A protein surface crowded with both kinds of charge is awkward to bind, because a side chain placed to attract one residue may repel its neighbour. The site on this bacterial YdcH family protein posed that problem. Its helices displayed lysines and arginines among glutamates, with a few nonpolar side chains between them. The binder was an antibody Fv, numbered here sequentially along each chain. All structures and binding outcomes described below came from computation, not measurement.

Target sequence: MPVPHDLLADLHVTADAFQALIDKDQTLHGLHKEYNAKDKEVLAAEKNGTNDAAVTRLRRERLLIKDKIERIIHPPK

Starting antibody: VH: EVQLQQSGTVLARPGTSVKMSCKASGYNFTDYFIHWVKQRPGQGLEWIGSIDPDDGRTNYKQKFKGKAKLTAVTSASTAYMEVNSLTNEDSAVYYCTRLVIFSDIPYWGQGTLVTVSA VL: DIQMTQTTSSLSASLGDRVTIGCRASQDIENEPNWYQQKPDGAVRLLIYYTDMLQSGVPSRFSGSGSGTHFSLTISNLEQEDIGTYFCHQSKVGPRTFGSGTKLEIK

Folding the sequences together gives this model.
């Protein structure tokens, strides 16, 4: 299952560049797996009509994982 | 319900090896790393390493390289850790865990007690 | 490796008290520490992630704070079920590391 949706676009990286980074960085590799698992959770909750607060919490958590990935890929100065 | 069920207590002699298991259920085994953590009696938690069950890639804390070996059998949804050349310093409870960052309850196995004595 | 230091190894407090458990990282980990609780039976659960975010199902009397290298976990209105050992943890930089733990007992 490739990275769903716009993760790579949001990170401003190509698929090849991202794959090279996760091959070299085990922390990034783990974060990517956690992002994918969280994304599945969000999509299931949206489809099942789970209450808005629960969906909002899941979406926030997905965003936080993306933010950690972004900081590794584009470290702040 | 997510569960990590670990193998039972091991009594071992110095210089031998032990292989312990961690069987996962209630989720897609290949979606998350399995991490292993050591806790000596009365002491804190020490991360040993992790394995990606999807492809078998491992990462170890430096002191455990060559000491611990992590494997996974995807068809059995089971991760394993072998600790070799046992000494008294290896007497500990060993946990497997889905050491995750967020809201999924971070599931920990119940621990495997290893006691090394002459 | 990042060292996570909890200088208080044990703490005794009364029901209803507010207690604070500290944790120091050997280098800047921004706002990424987590806090785990280990019950006396050995069961471990996540309480706080990303410095101050409360895990689902954890009572609101638990809170976290800090930044950079200094972090704390606060338990207000202490209850009997809060007995256990509390560990800080970082996963920003591999290898993942835990603090040595602070054992909490209720008088």
């Amino acid at each position: 299952m490739p990275v769903p949706h716009d993760l790579l676009a949001d990170l401003h990286v190509t698929a090849d560049a991202f794959q090279a980074l996760i091959d070299k960085d085990q922390t990034l590799h783990g974060l990517h797996k956690e992002y994918n698992a969280k994304d599945k959770e969000v999509l299931a909750a949206e489809k099942n009509g789970t209450n808005d607060a629960a969906v909002t919490r899941l979406r926030r958590e997905r965003l936080l994982i993306k933010d950690k990935i972004e900081r590794i890929i584009h470290p702040p100065k | 319900e997510v569960q990590l069920q670990q193998s039972g207590t091991v009594l071992a002699r110095p210089g031998t090896s032990v292989k312990m298991s961690c069987k996962a259920s209630g989720y897609n085994f290949t979606d998350y790393f399995i991490h292993w953590v050591k806790q000596r009696p009365g002491q804190g938690l020490e991360w040993i390493g992790s394995i990606d069950p999807d492809d078998g890639r491992t990462n170890y804390k430096q002191k455990f390289k060559g000491k611990a070996k992590l494997t996974a059998v995807t068809s059995a949804s089971t991760a394993y850790m072998e600790v070799n050349s046992l000494t008294n310093e290896d007497s500990a409870v060993y946990y497997c865990t889905r050491l995750v960052i967020f809201s999924d309850i971070p599931y920990w196995g119940q621990g495997t007690l290893v006691t090394v004595s002459a | 490796d990042i060292q996570m230091t909890q200088t208080t190894s044990s703490l005794s407090a009364s029901l209803g008290d507010r207690v604070t458990i500290g944790c120091r990282a050997s280098q800047d980990i921004e706002n990424e520490p987590n806090w785990y609780q280990q019950k006396p039976d050995g069961a471990v659960r996540l309480l706080i992630y990303y410095t101050d975010m409360l895990q689902s199902g954890v009572p609101s009397r638990f809170s976290g704070s800090g930044s950079g290298t200094h972090f704390s976990l606060t338990i207000s209105n202490l209850e009997q079920e809060d007995i256990g050992t509390y560990f800080c943890h970082q996963s920003k930089v591999g290898p993942r590391t835990f603090g040595s733990g602070t054992k909490l007992e209720i008088k």

At the start, heavy-chain CDR-H1 and CDR-H2 covered the target's H29 and K33, while CDR-H3 reached its L31, E34, L64 and I65. The light chain met target residues including E61, K68 and R71. Each variant was built on the baseline, the best design up to that point, and compared with it.

Heavy-chain D55K with L99I was predicted to destabilize the complex. D55 in CDR-H2 had only grazed the target's H29, as L99 in CDR-H3 had its E34. The variant had no reliable modelled pose, so neither the charge reversal nor the altered branching could be blamed individually. Both swaps were dropped.

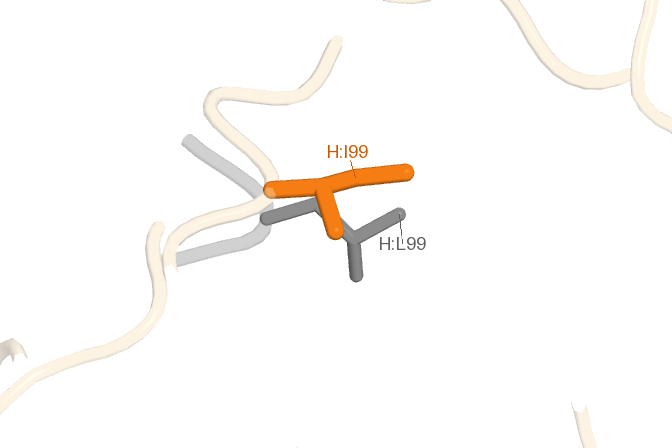
Heavy-chain L99I, with the old side chain gray and the new one orange; target residues, blue in these close-ups, are too distant to appear here. Only one of the repeated predictions is pictured each time, with dashes for its possible hydrogen bonds; some don't hold up in repeat predictions, and the text doesn't count them.

Pairing heavy-chain D31S with light-chain S91L left predicted stability about the same. The CDR-H1 serine gave up aspartate's salt bridge to the target's K40, and the CDR-L3 leucine merely brushed its T27 and K68. Light-chain R96 also lost its bridge to the target's E34. These bridges may have been worth little, or their loss may have been offset. The baseline stayed.

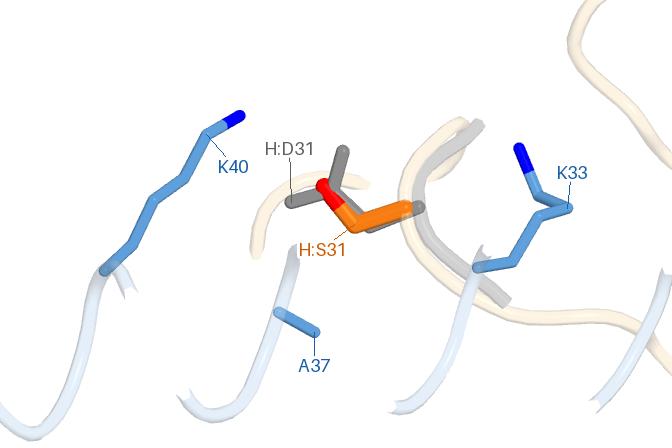
Heavy-chain D31S beside target K33, A37 and K40.

Light-chain G94S was expected to help, and it became the baseline. The CDR-L3 glycine had made no consistent contact, and serine only skimmed the target's T27, too little to explain the gain. Serine allows fewer backbone conformations than glycine, so it may have steadied the loop.

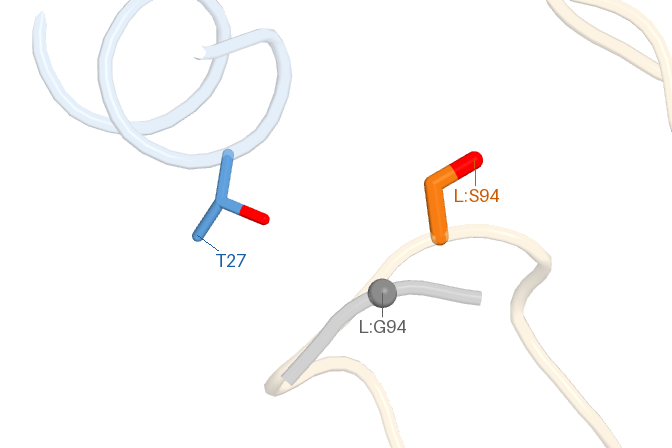
Light-chain G94S near target T27.

For heavy-chain F102W with light-chain Y50R, the prediction was essentially no change. In CDR-H3, the larger ring kept the target's I65 and K68, exchanged L64 for L31, and added a backbone hydrogen bond to E34. In CDR-L2, arginine traded tyrosine's contacts with target K68 and R71 for a salt bridge to E61, while light-chain Y49 lost its hydrogen bond to that glutamate. Gains and losses apparently cancelled, and neither swap was kept.

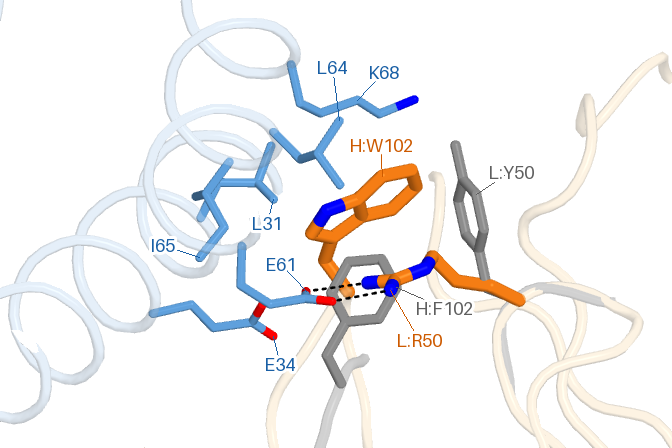
Heavy-chain F102W and light-chain Y50R among target L31, E34, E61, L64, I65 and K68, with the old binder laid onto the new pose.

Heavy-chain I101D and S103G together were predicted to stabilize the complex, and both were carried forward. Aspartate retained isoleucine's backbone hydrogen bond to the target's E34, despite bringing a like charge close to it. Glycine, like the serine before it, hardly touched the target. Between them, heavy-chain F102 gained packing and a backbone hydrogen bond with E34. A better-seated CDR-H3 may have outweighed the repulsion, though neither swap could claim the credit alone.

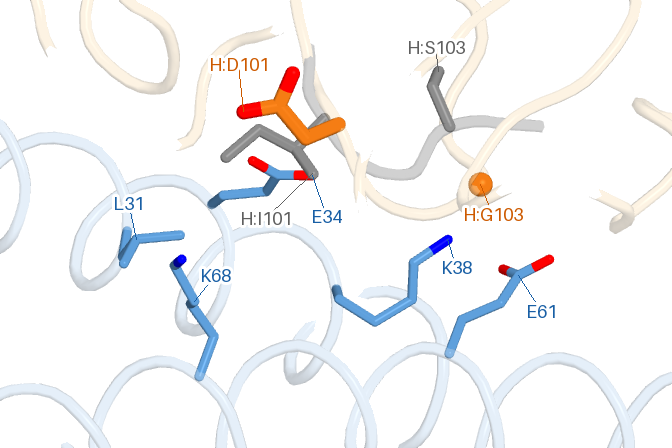
Heavy-chain I101D and S103G with target L31, E34, K38, E61 and K68.

Heavy-chain Y32F combined with light-chain Y49H was expected to hurt. The CDR-H1 phenylalanine rested against the target's A37 just as tyrosine had. Histidine at framework position 49, however, lost the hydrogen bond to the target's E61, and heavy-chain F102 lost its backbone bond to E34. The contacts cast more suspicion on the histidine, but both swaps were discarded.

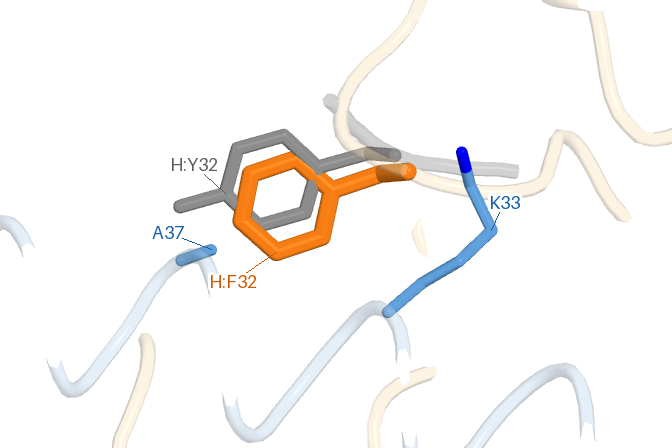
Heavy-chain Y32F next to target K33 and A37.

Light-chain L54F was predicted to destabilize the complex strongly and was rejected. The CDR-L2 leucine had hydrogen-bonded through its backbone to the target's R57, a residue that phenylalanine scarcely reached. Heavy-chain F102 also stopped packing against the target's E34. Since phenylalanine offers the same backbone groups, its bulk may have acted indirectly by shifting the loop.

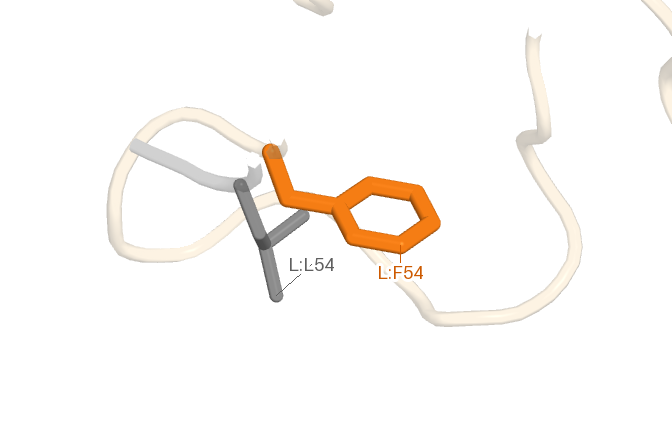
Light-chain L54F, with no target residue near enough to be drawn.

With heavy-chain N59Q and G103R, a large loss of stability was predicted, and the baseline stood. N59 in CDR-H2 had lain against the target's Q26, and G103 had sat at the fringe of its K38 and E61. No dependable pose emerged to explain the result. Arginine might have crowded a tight CDR-H3 turn, but the longer glutamine could also have contributed.

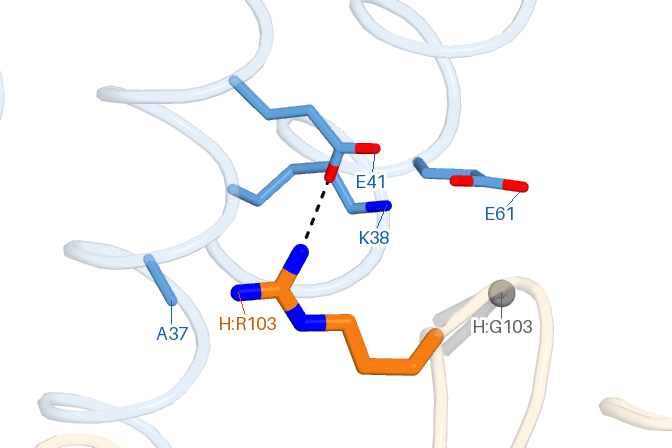
Heavy-chain G103R with target A37, K38, E41 and E61.

Light-chain Y49M was expected to hurt badly and was not retained. Methionine has no hydroxyl to offer the target's E61, and it held no lasting contact. Heavy-chain D101 gained a salt bridge to the target's K68 and heavy-chain R57 rearranged its contacts around D23, but these changes evidently did not compensate.

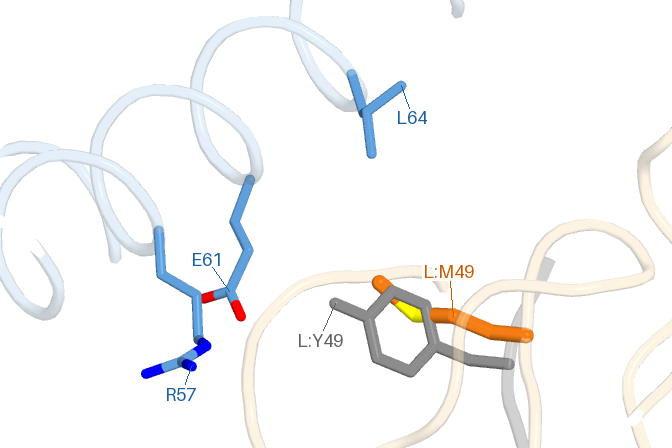
Light-chain Y49M near target R57, E61 and L64.

The swap to leucine, light-chain Y49L, was predicted to destabilize the complex severely, so tyrosine stayed. The bond to the target's E61 vanished again, as did the backbone bonds from heavy-chain D101 and F102 to its E34. Nonpolar bulk was apparently insufficient here, and the tyrosine may also have helped position CDR-H3.

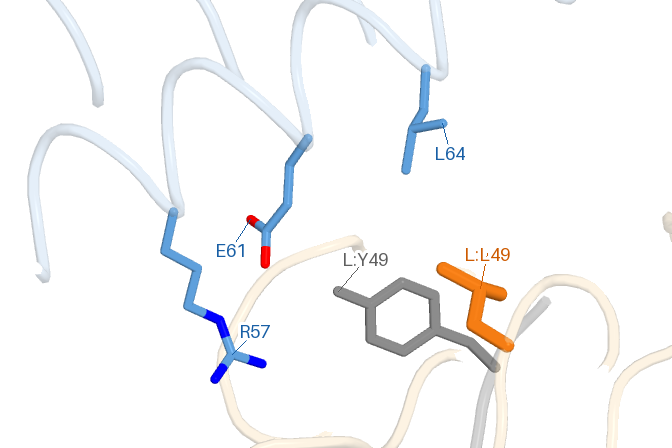
Light-chain Y49L near target R57, E61 and L64.

Heavy-chain D104Y with light-chain Y49N was expected to hurt greatly, and the pair was set aside. D104 in CDR-H3 had formed a salt bridge with the target's K38 while lying near the like-charged E41. The swaps removed both that aspartate and the tyrosine that bonded to target E61. Without a trustworthy pose, their effects could not be separated.

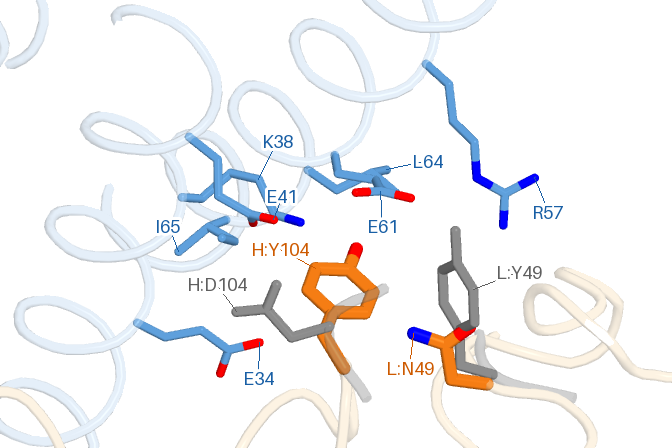
Heavy-chain D104Y and light-chain Y49N with target K38, E41, E61 and L64, the variant laid onto the earlier design's pose.

On its own, light-chain Y49H was predicted to destabilize the complex and was dropped. Histidine again failed to engage the target's E61, and heavy-chain F102 again lost its backbone bond to E34. This swap was therefore enough to incur a penalty without heavy-chain Y32F. It cost less than methionine or leucine, perhaps because a flat ring preserved part of tyrosine's shape while lacking its reach.

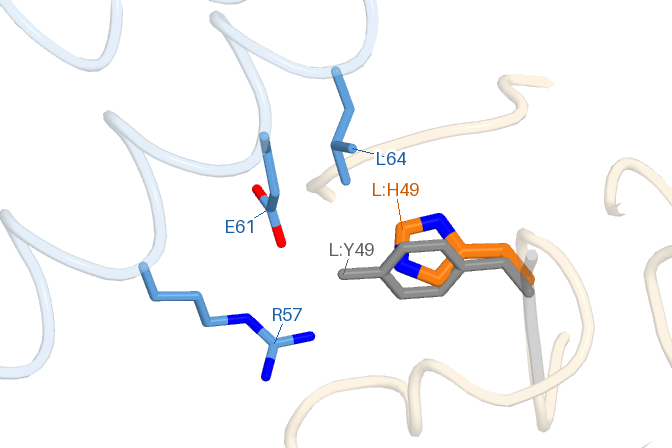
Light-chain Y49H near target R57, E61 and L64.

Light-chain L54Y and S56Q were together expected to hurt, leaving the baseline unchanged. Tyrosine kept the backbone hydrogen bond to the target's R57, and glutamine touched that arginine as faintly as serine had. These contacts did not explain the loss, although both aromatic replacements at position 54 had now appeared in poorer variants.

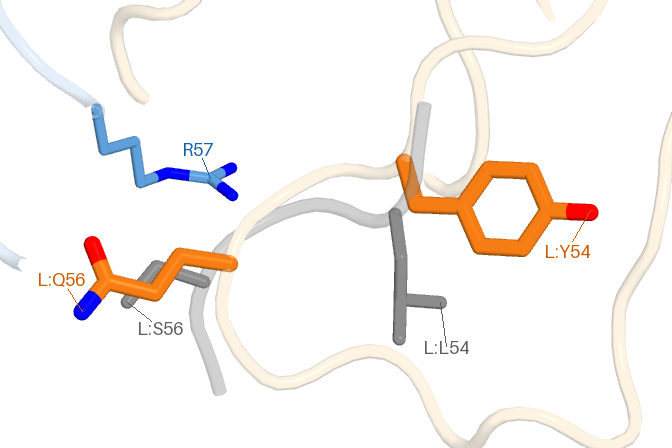
Light-chain L54Y and S56Q beside target R57.

Combining heavy-chain F33Y with light-chain Y49E was predicted to destabilize the complex sharply, and neither was adopted. The CDR-H1 tyrosine gained a hydrogen bond to the target's H29 but stopped packing on G30, while heavy-chain D52 lost its own hold on H29. One bond thus seemed to displace another. The glutamate lost the bond to target E61, which it would tend to repel, and only brushed K68.

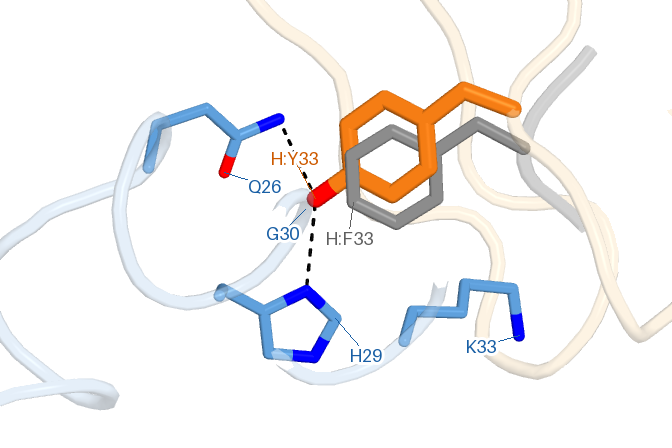
Heavy-chain F33Y against target Q26, H29, G30 and K33.

Light-chain Q55Y was expected to hurt substantially and was discarded. The CDR-L2 glutamine had made only glancing contact with the target's R57, and tyrosine made none consistently. Heavy-chain F33 also came away from the target's Q26. Such small changes did not account for so large a penalty, which may have arisen from packing within the antibody.

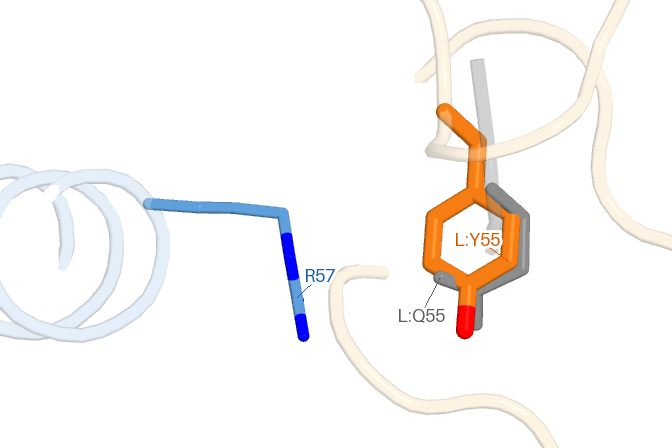
Light-chain Q55Y near target R57.

Heavy-chain D31L with light-chain M53R was predicted to stabilize the complex, and this variant became the baseline. Leucine replaced the salt bridge to the target's K40 with packing, plausibly against lysine's hydrocarbon stem. In CDR-L2, methionine had rested on the target's R60, whereas arginine packed on L64 despite the nearby positive charge of R60. Light-chain E30 gained a salt bridge to target K68, and light-chain L54 lost its backbone bond to target R57. The benefit could not be assigned to either swap alone.

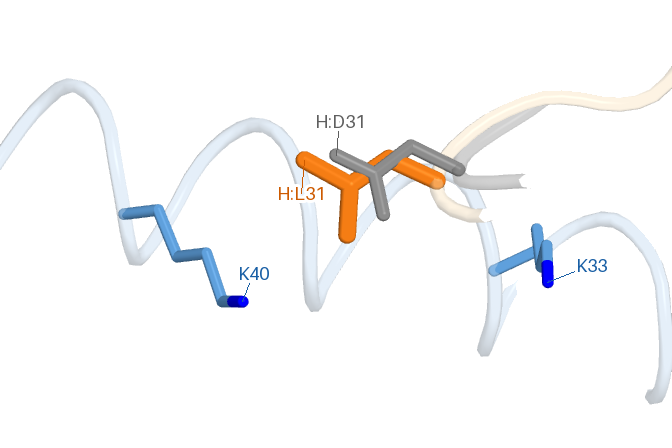
Heavy-chain D31L beside target K33 and K40.

Heavy-chain F102V with light-chain E30G was expected to hurt, and the baseline held. Valine kept the backbone bond to the target's E34 and packed on E61, L64 and I65, but lost the ring's contacts with L31 and K68 and the backbone bond to K38. The CDR-L1 glycine surrendered salt bridges to target K68 and R71, although light-chain E32 picked up R71. Either loss could have mattered.

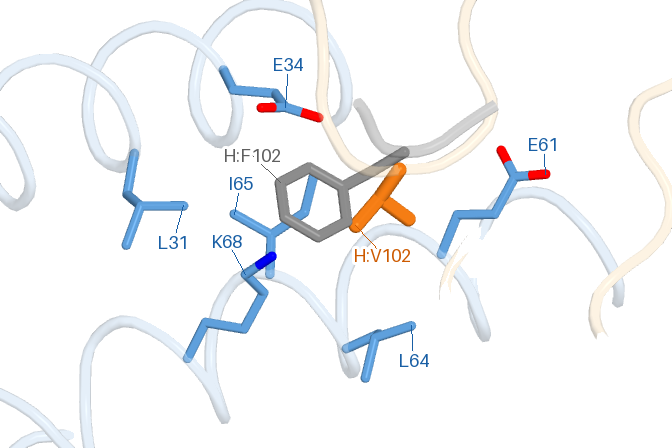
Heavy-chain F102V among target L31, E34, E61, L64, I65 and K68.

Heavy-chain D101L was predicted to destabilize the complex markedly and was rejected. Leucine removed the like-charge pairing with the target's E34 and packed against it, but the backbone bonds to E34 from heavy-chain positions 101 and 102 both disappeared. A restored salt bridge from light-chain R96 did not make up for this. Isoleucine had earlier supported the bond from position 101, so loop geometry seemed a likelier cause than nonpolar character alone.

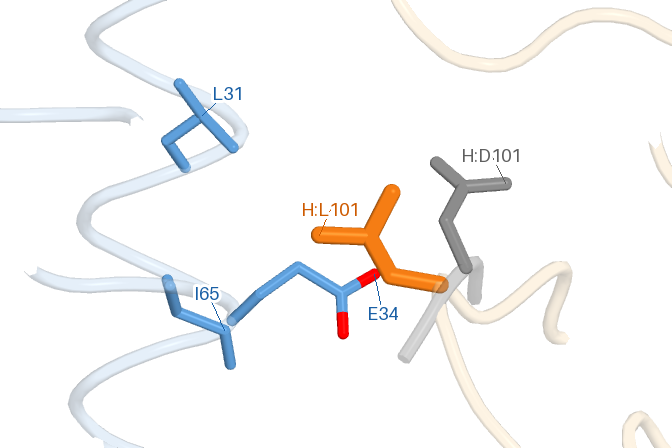
Heavy-chain D101L with target L31, E34 and I65.

The best design overall carried heavy-chain D31L, I101D and S103G with light-chain M53R and G94S. It was predicted to bind far better than the starting antibody, and its interface was modelled with confidence.

Final antibody: VH: EVQLQQSGTVLARPGTSVKMSCKASGYNFTLYFIHWVKQRPGQGLEWIGSIDPDDGRTNYKQKFKGKAKLTAVTSASTAYMEVNSLTNEDSAVYYCTRLVDFGDIPYWGQGTLVTVSA VL: DIQMTQTTSSLSASLGDRVTIGCRASQDIENEPNWYQQKPDGAVRLLIYYTDRLQSGVPSRFSGSGSGTHFSLTISNLEQEDIGTYFCHQSKVSPRTFGSGTKLEIK

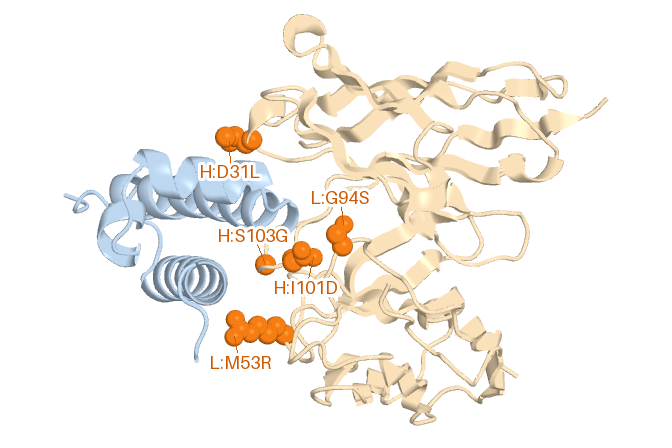
The whole final complex, with the target pale blue, the binder pale orange and side chains that differ from the start shown as orange spheres.

Taken together, the predictions favored a CDR-H3 whose backbone could hydrogen-bond to the target's E34. The preferred loop had aspartate at heavy-chain 101, glycine at 103, and an aromatic ring at 102 lying across target L31, I65 and K68. The clearest side-chain preference was for light-chain Y49, with the length and hydroxyl to reach target E61, since every variant replacing it fared worse. Light-chain position 94 favored serine over glycine.

Around that core, the best model placed heavy-chain F33 and D52 against target H29 and K33, and acidic light-chain E30 and E32 by the basic patch of target K68 and R71. Heavy-chain L31 and light-chain R53, favored as a pair, packed on target K40 and L64 respectively. The predictions argued against leucine at heavy-chain 101 and aromatic bulk at light-chain 54 or 55. They also discouraged judging a swap by charge alone, because the favored design tolerated nearby like charges while keeping its backbone bonds to the target's E34 and the tyrosine bond to its E61.